User: The target is Glutamyl-tRNA(Gln) amidotransferase subunit E from bacteria, possibly just one domain of it: MSLKEQLNEDLKTAMREKNVVKRDSIRAINTMIKQIEVDERRVLDDAEVIKLIQRGIKQREEAIAQYSAASRDDLVQKEQEQVDVFMLYLPKQLTNEELESGMKEVISEVGATTMKDMGKVMGVASKKFAGVADGKRINEMVKKLLA

The starting design is a 65-residue minibinder: SEEERKAIKQRLLALEPRLDAIIYDKGAEIQASGLPKEEKKRREDELFREFDRVMAEIDRALAAV

Computed backbone of the complex, before any changes:
Amino acid sequence: MSLKEQLNEDLKTAMREKNVVKRDSIRAINTMIKQIEVDERRVLDDAEVIKLIQRGIKQREEAIAQYSAASRDDLVQKEQEQVDVFMLYLPKQLTNEELESGMKEVISEVGATTMKDMGKVMGVASKKFAGVADGKRINEMVKKLLA
Amino acid sequence: SEEERKAIKQRLLALEPRLDAIIYDKGAEIQASGLPKEEKKRREDELFREFDRVMAEIDRALAAV
């Protein structure tokens, strides 16, 4: 079953269960998908759908930062609820322990020892952890381990 | 062609209000009705069949490329 098929079935389930947050979140994903498919006249595969979902998460995390800075916890909560639904459709994210272990491996492979090597490490790590750890987590882990 | 792209886009834009009505409006109308539980289920099943038909029509319009 494709990710698009799963999203459509989950949308019907959310409608049946009257789960407003899940319904609205899945509809937002479907709208992003169809807008691109109409504009580019093609069908997106699962990898492309995952990238759209990740983009949607990033946009919402940026809004969360702005709302948090404005002390709008009500809006933070609304955005976080949508992020939580979007996350259900992504590959499993690495735990901090898994990311640390994998990052030590990358650092060893490239022979990095100091922060001067950070660019070299980031180039390899960004590829290795694509989709399973966001760039902020990767960057912070590299800084931690090279310190 | 550009004319084909416009026709496909217009067709898909006409389908969007139908889809939104299914997702946001018609389900709520069924639930707010005074109908028996079995009749509400029957109407929901019809609504989900309409959802599937609209999605299939969208897929056919995209495949017309």
């Amino acid at each position: 079953m494709s990710l698009k098929e799963q999203l459509n079935e989950d949308l019907k389930t959310a409608m049946r269960e009257k789960n407003v947050v899940k319904r609205d979140s899945i509809r937002a994903i479907n709208t992003m998908i169809k807008q691109i498919e109409v504009d580019e006249r093609r069908v997106l595969d699962d990898a492309e759908v995952i990238k759209l979902i990740q983009r949607g998460i990033k946009q919402r995390e940026e809004a969360i930062a702005q709302y948090s800075a404005a002390s709008r916890d009500d809006l933070v909560q609304k955005e976080q609820e949508q992020v939580d639904v979007f996350m259900l459709y992504l590959p499993k994210q690495l735990t901090n322990e898994e990311l640390e272990s994998g990052m030590k491996e990358v650092i060893s492979e490239v022979g990095a020892t100091t922060m001067k090597d950070m660019g070299k490490v980031m180039g390899v790590a960004s590829k290795k952890f694509a989709g399973v750890a966001d760039g902020k987590r990767i960057n912070e882990m590299v800084k931690k381990l090279l310190a | 062609s550009e004319e084909e792209r416009k026709a496909i886009k217009q067709r898909l834009l006409a389908l969007e209000p139908r889809l939104d009505a299914i997702i946001y409006d018609k389900g709520a109308e069924i639930q707010a009705s005074g109908l028996p539980k079995e009749e509400k289920k029957r109407r929901e099943d019809e609504l989900f069949r309409e959802f599937d038909r609209v999605m299939a029509e969208i897929d056919r319009a995209l495949a017309a490329v």

What is the site like?

Advisor: It is mostly helical and rich in positive charge, with target K12, R16, K18, R23, R27, K34 and R41 alongside hydrophobic L11, M15 and V38. The binder lays two helices against it. Every structure and outcome here is a computed prediction, and none comes from an assay.

User: Binder R5, in the first helix, rests against target R41 despite their like charges. What does R to K at position 5 do?

Advisor: The mutant ranks about the same, so the parent sequence stays. K5 touches target R41 and hydrogen-bonds to the backbone of D39, while binder K9 gains a salt bridge to that aspartate. These additions bring no evident advantage.

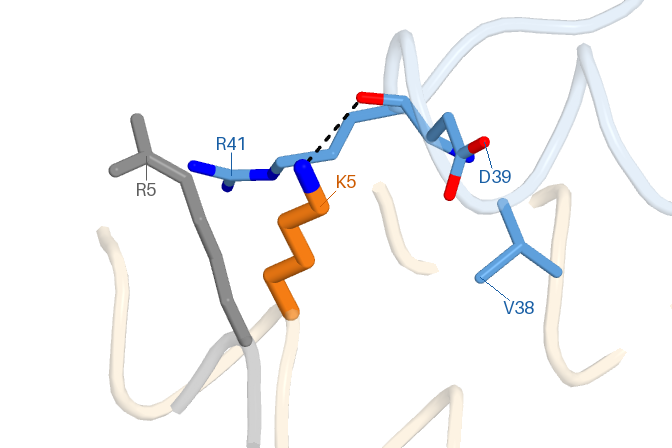
R to K at position 5, old side chain gray and new orange, with target V38, D39 and R41 in blue. In every panel, a dashed line is a polar contact in that particular model; some don't hold up in repeat predictions, and the text doesn't count them.

User: What about Y to R at position 24, M to F at 55 and D to E at 59 together? Y24 lies against target R23 and R27, M55 grazes target N8 and K34, and D59 salt-bridges that lysine.

Advisor: Computed binding goes down, and the mutant cannot be placed reliably. An arginine facing two target arginines may be repelled, but the three effects cannot be separated.

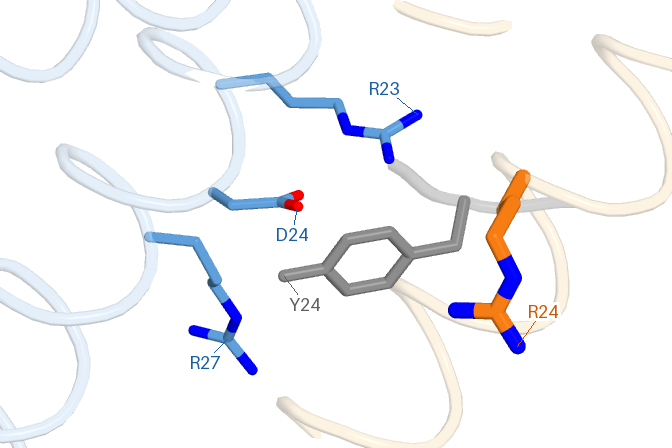
Y to R at position 24, overlaid on the earlier design's pose, with target R23, D24 and R27.

User: Binder E16 forms a salt bridge with target R27. How does E to Q at position 16 fare?

Advisor: Predicted binding is essentially unchanged, and E16 stays. Glutamine hydrogen-bonds to the same arginine, suggesting that a neutral polar partner suffices here.

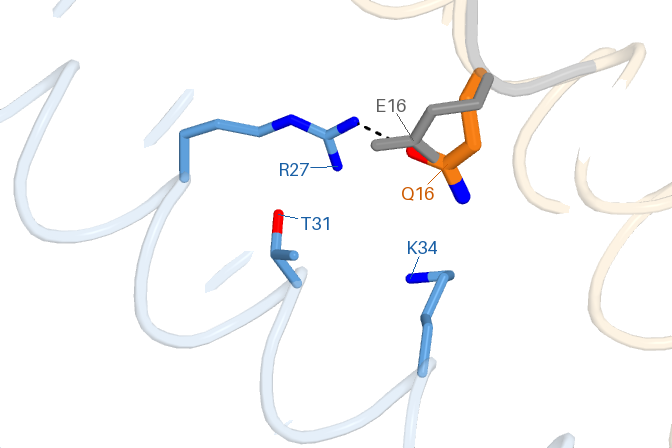
E to Q at position 16, with target R27, T31 and K34.

User: Binder I23 sits against target L11, R23 and R27. What follows from I to D at position 23?

Advisor: It ranks lower, with no dependable pose. Despite the nearby arginines, this spot probably needs a nonpolar surface against the leucine and the arginines' carbon stems.

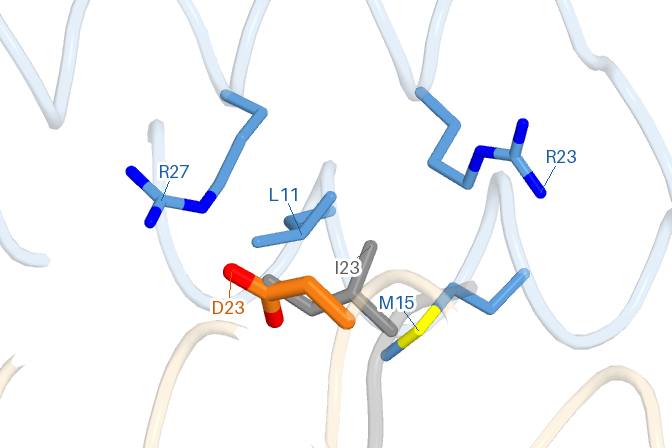
I to D at position 23, with target L11, M15, R23 and R27.

User: And E to Q at position 4, where the glutamate only brushes target R41?

Advisor: The ranking holds level, so the parent sequence stands. Q4 is equally peripheral, which may explain this, although the close like-charge approach between binder R5 and target R41 disappears.

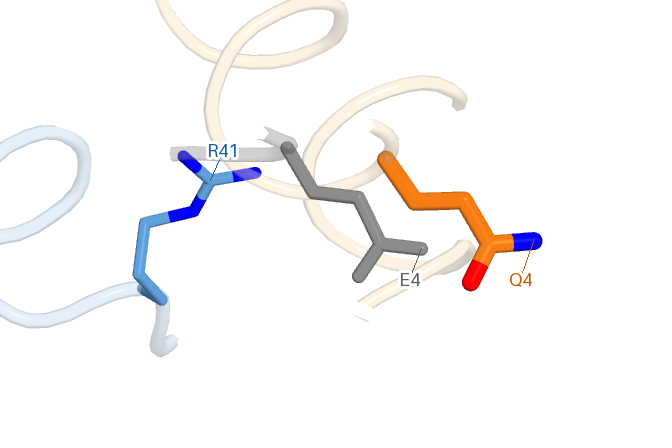
E to Q at position 4, with target R41.

User: In the second helix, F51 presses on target L11 and K12. What happens with F to V at position 51?

Advisor: The mutant is predicted to bind worse, and its placement is uncertain. Short, branched valine may fail to reach the target, and it generally suits helices less well.

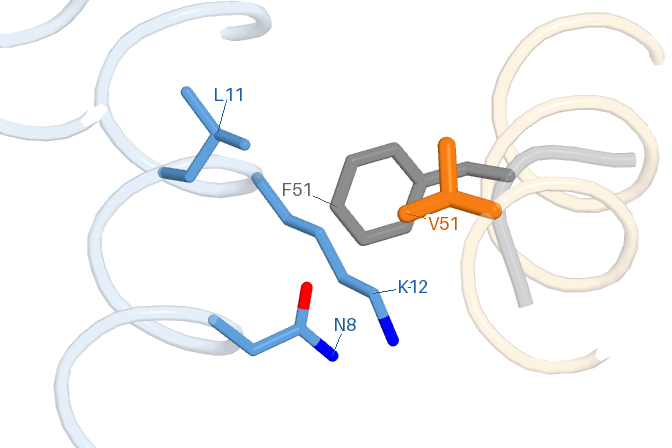
F to V at position 51, with target N8, L11 and K12.

User: What about F to M at position 51, starting from those same contacts?

Advisor: It ranks higher and becomes the parent sequence. M51 keeps both contacts, while binder K9, I23 and E44 gain contacts with target D39, M15 and R16, respectively. Long, flexible methionine plausibly supplies the reach that valine lacks while letting the helices settle better than a rigid ring does.

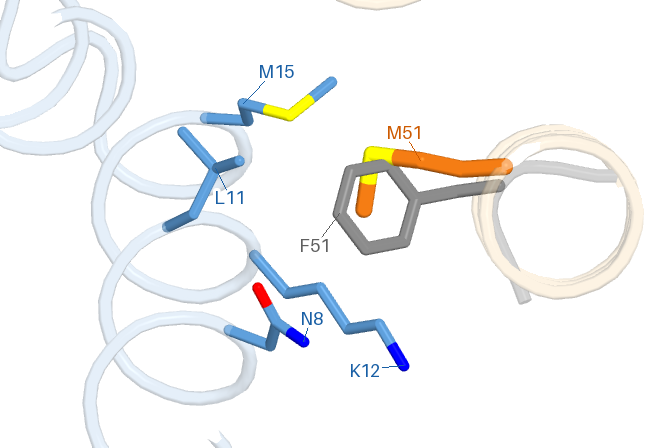
F to M at position 51, with target N8, L11, K12 and M15.

User: Binder E44 now lies along target R16 and salt-bridges it. What does E to Q at position 44 do?

Advisor: Computed binding goes down sharply, and no trustworthy pose emerges. Glutamine preserves the size but removes the charge, so the attraction to target R16 appears important.

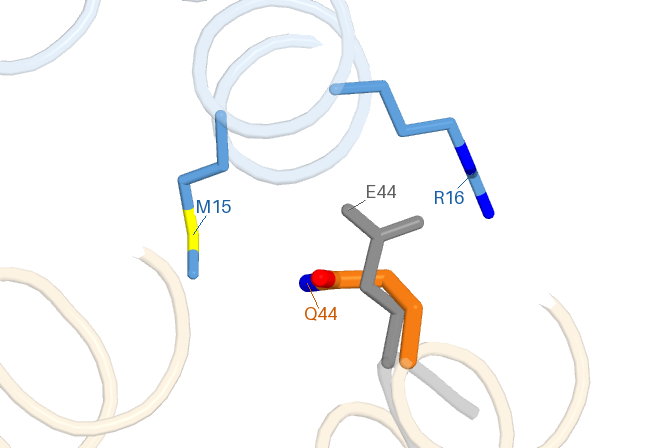
E to Q at position 44, with target M15 and R16.

User: The binder's terminal V65 touches target R41. How about V to M at position 65?

Advisor: This mutant is predicted to bind better, and the replacement is kept. M65 still meets target R41, binder L62 gains contact with target K34, and binder K9 loses its bridge to target D39. The longer side chain may fit better along the arginine's stem.

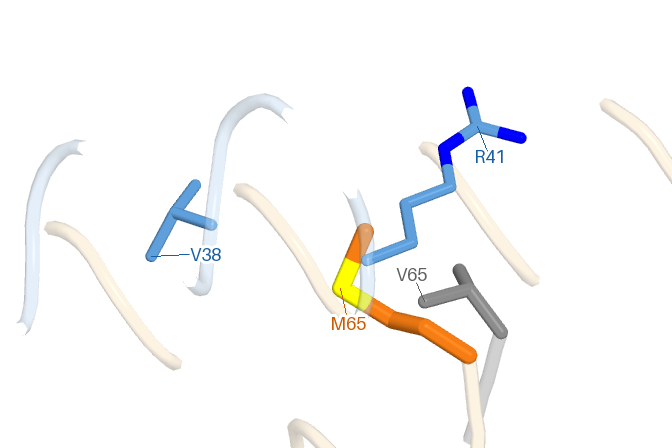
V to M at position 65, with target V38 and R41.

User: Take I to R at position 22, D to N at 45 and L to K at 47. I22 skims target M15, D45 salt-bridges target R16, and L47 has no consistent partner.

Advisor: The combination ranks far lower and has no reliable pose. Each replacement makes the binder more positive against a positive site, and one removes an acid pairing with target R16. Charge is a likely cause, though no single replacement can be blamed.

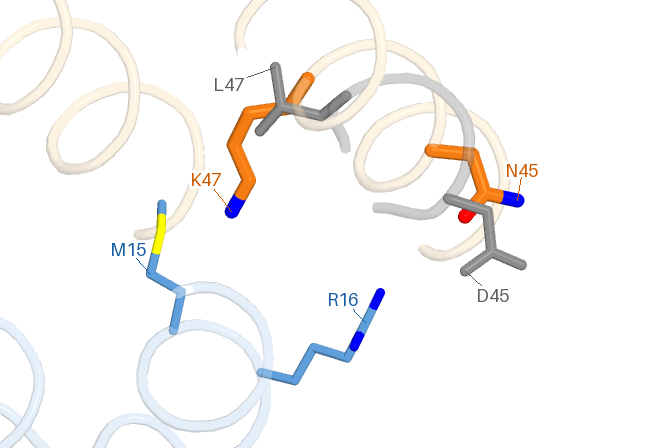
D to N at position 45 and L to K at 47, with target M15 and R16.

User: Binder F48 covers target K12, M15 and R16. What comes of F to E at position 48?

Advisor: Computed binding goes down. E48 touches target K12 and salt-bridges R16, but loses M15. The new charge pair apparently cannot make up for the lost hydrophobic packing.

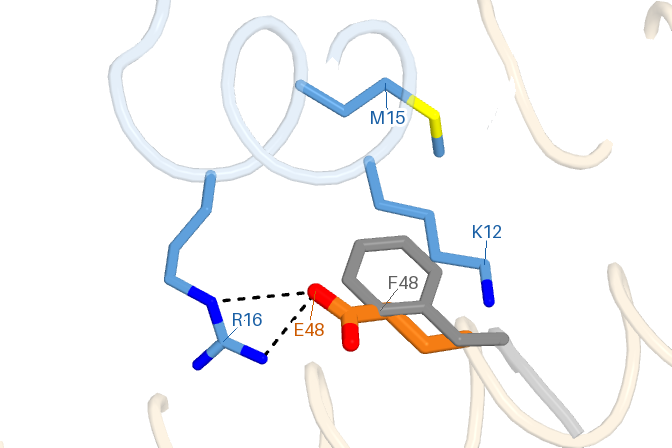
F to E at position 48, with target K12, M15 and R16.

User: Binder A28 makes no lasting target contact. What about A to P at position 28?

Advisor: It ranks higher and is carried forward. P28 only grazes target R23, and binder I23 loses contact with target R27, so the contacts do not explain the gain. Proline might reshape the helix locally.

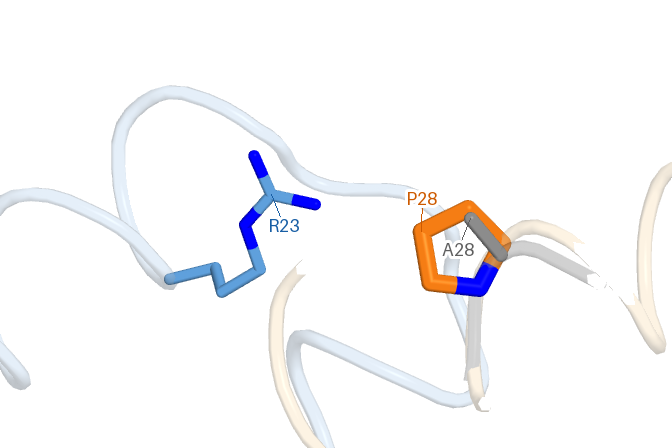
A to P at position 28, with target R23.

User: Consider R to K at position 5, F to A at 48 and D to G at 59. R5 leans on target R41, F48 spans target K12, M15 and R16, and D59 currently lacks a steady partner.

Advisor: The mutant is predicted to bind worse. K5 remains near target R41, A48 scarcely reaches target K12 and R16, G59 has no partner, and binder D52 approaches the like-charged target E9. Lost packing at 48 is a plausible cause, but glycine may also loosen the helix.

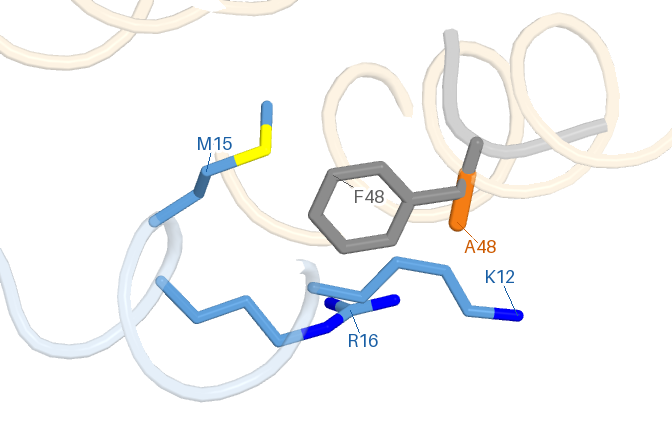
F to A at position 48, with target K12, M15 and R16.

User: How does F to L at position 48 compare, given the ring's same three partners?

Advisor: It ranks about level with the parent sequence, which keeps F48. Leucine holds all three contacts, binder I23 regains target R27, and binder Q31 hydrogen-bonds to the backbone of target M15. Hydrophobic bulk seems sufficient without an aromatic ring.

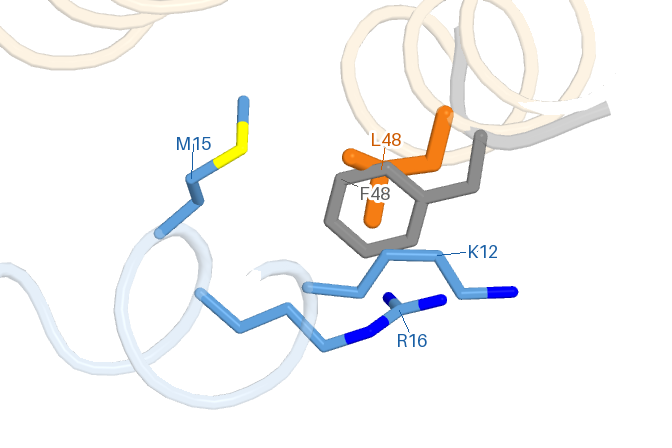
F to L at position 48, with target K12, M15 and R16.

User: Binder M65 rests on target R41. What does M to Y at position 65 do?

Advisor: Computed binding hardly moves, so M65 stays. Tyrosine touches target V38 as well as R41, and the same extra contacts from binder I23 and Q31 appear. Either large side chain seems to serve.

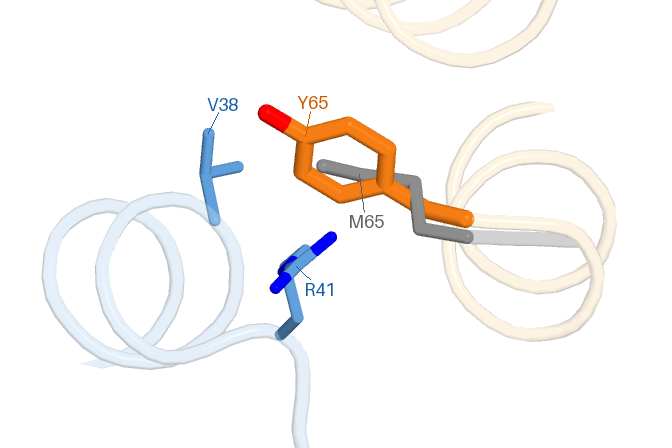
M to Y at position 65, with target V38 and R41.

User: What about E to Q at position 16, G to F at 27 and D to N at 59? E16 salt-bridges target R27, while the other two have no stable target contacts.

Advisor: Computed binding goes up, and all three enter the parent sequence. Q16 hydrogen-bonds to target R27, F27 lies against target M15 and R16, and N59 hydrogen-bonds to target K34. Binder Q31 gains hydrogen bonds to the backbone of target M15 and R16, binder K9 bridges target D39 again, and binder M51 leaves target K12. The added ring may fill empty space, but it is not isolated here, and Q16 alone makes little difference in the starting design.

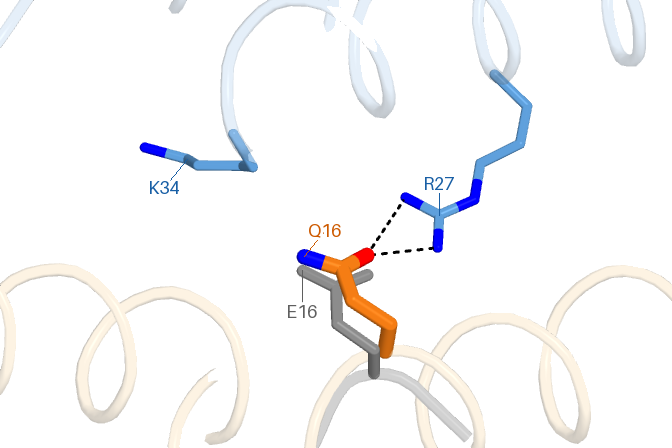
E to Q at position 16, with target R27 and K34.

User: Binder R5 still sits against the like-charged target R41. And R to F at position 5?

Advisor: The ranking is much the same, and R5 stays. F5 keeps the contact without the like charge, while binder K9 loses its bridge to target D39. Position 5 appears tolerant.

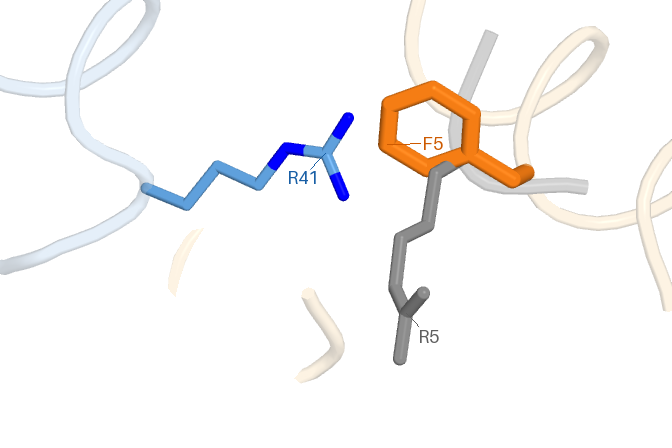
R to F at position 5, with target R41.

User: With F48 still covering target K12, M15 and R16, what does F to L at position 48 do in this parent sequence?

Advisor: Predicted binding is again similar, so F48 remains. Leucine keeps those partners, and binder M51 regains target K12. Binder K9 and E44 lose their salt bridges, but binder K41 no longer crowds target R16 with like charge. These shifts may offset one another.

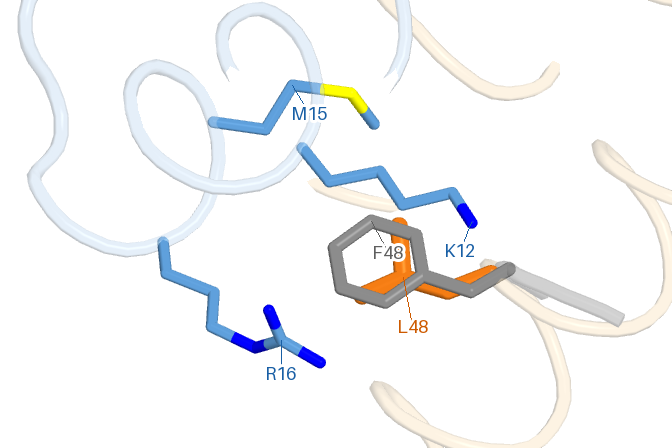
F to L at position 48, with target K12, M15 and R16.

User: Which design ranks highest overall?

Advisor: The one carrying Q16, F27, P28, M51, N59 and M65, which ranks far higher than the start and has a confidently predicted interface: SEEERKAIKQRLLALQPRLDAIIYDKFPEIQASGLPKEEKKRREDELFREMDRVMAEINRALAAM

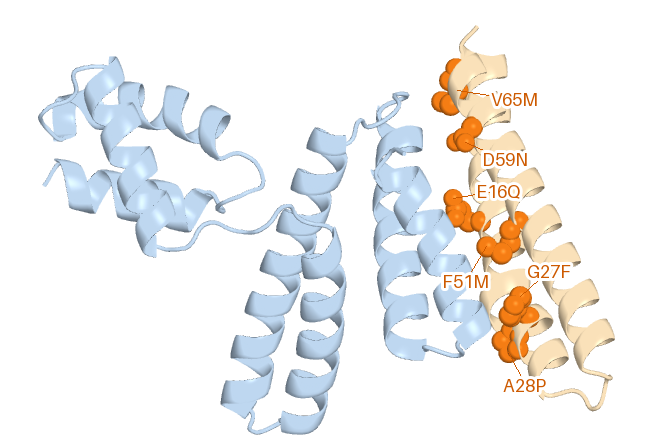
The final complex, target pale blue and binder pale orange, with side chains that differ from the start as orange spheres.

User: What does this target want from a binder?

Advisor: The predictions favor a hydrophobic cluster around target M15, built from binder I23, F27, flexible M51 and either F or L at 48. Acids border it: binder E44 and D45 pair with target R16, D52 with target K12, and D20 with target R27, with direct evidence strongest for E44. Neutral amides serve at 16 and 59. Binder L12 and L62 cover target V38, and a large residue at 65 meets target R41.

The predictions disfavor neutralizing E44, putting acids at 23 or 48, and shortening 51 to valine. With less certainty, because the replacements come in groups, they also disfavor alanine at 48 and extra positive charge near this already basic site.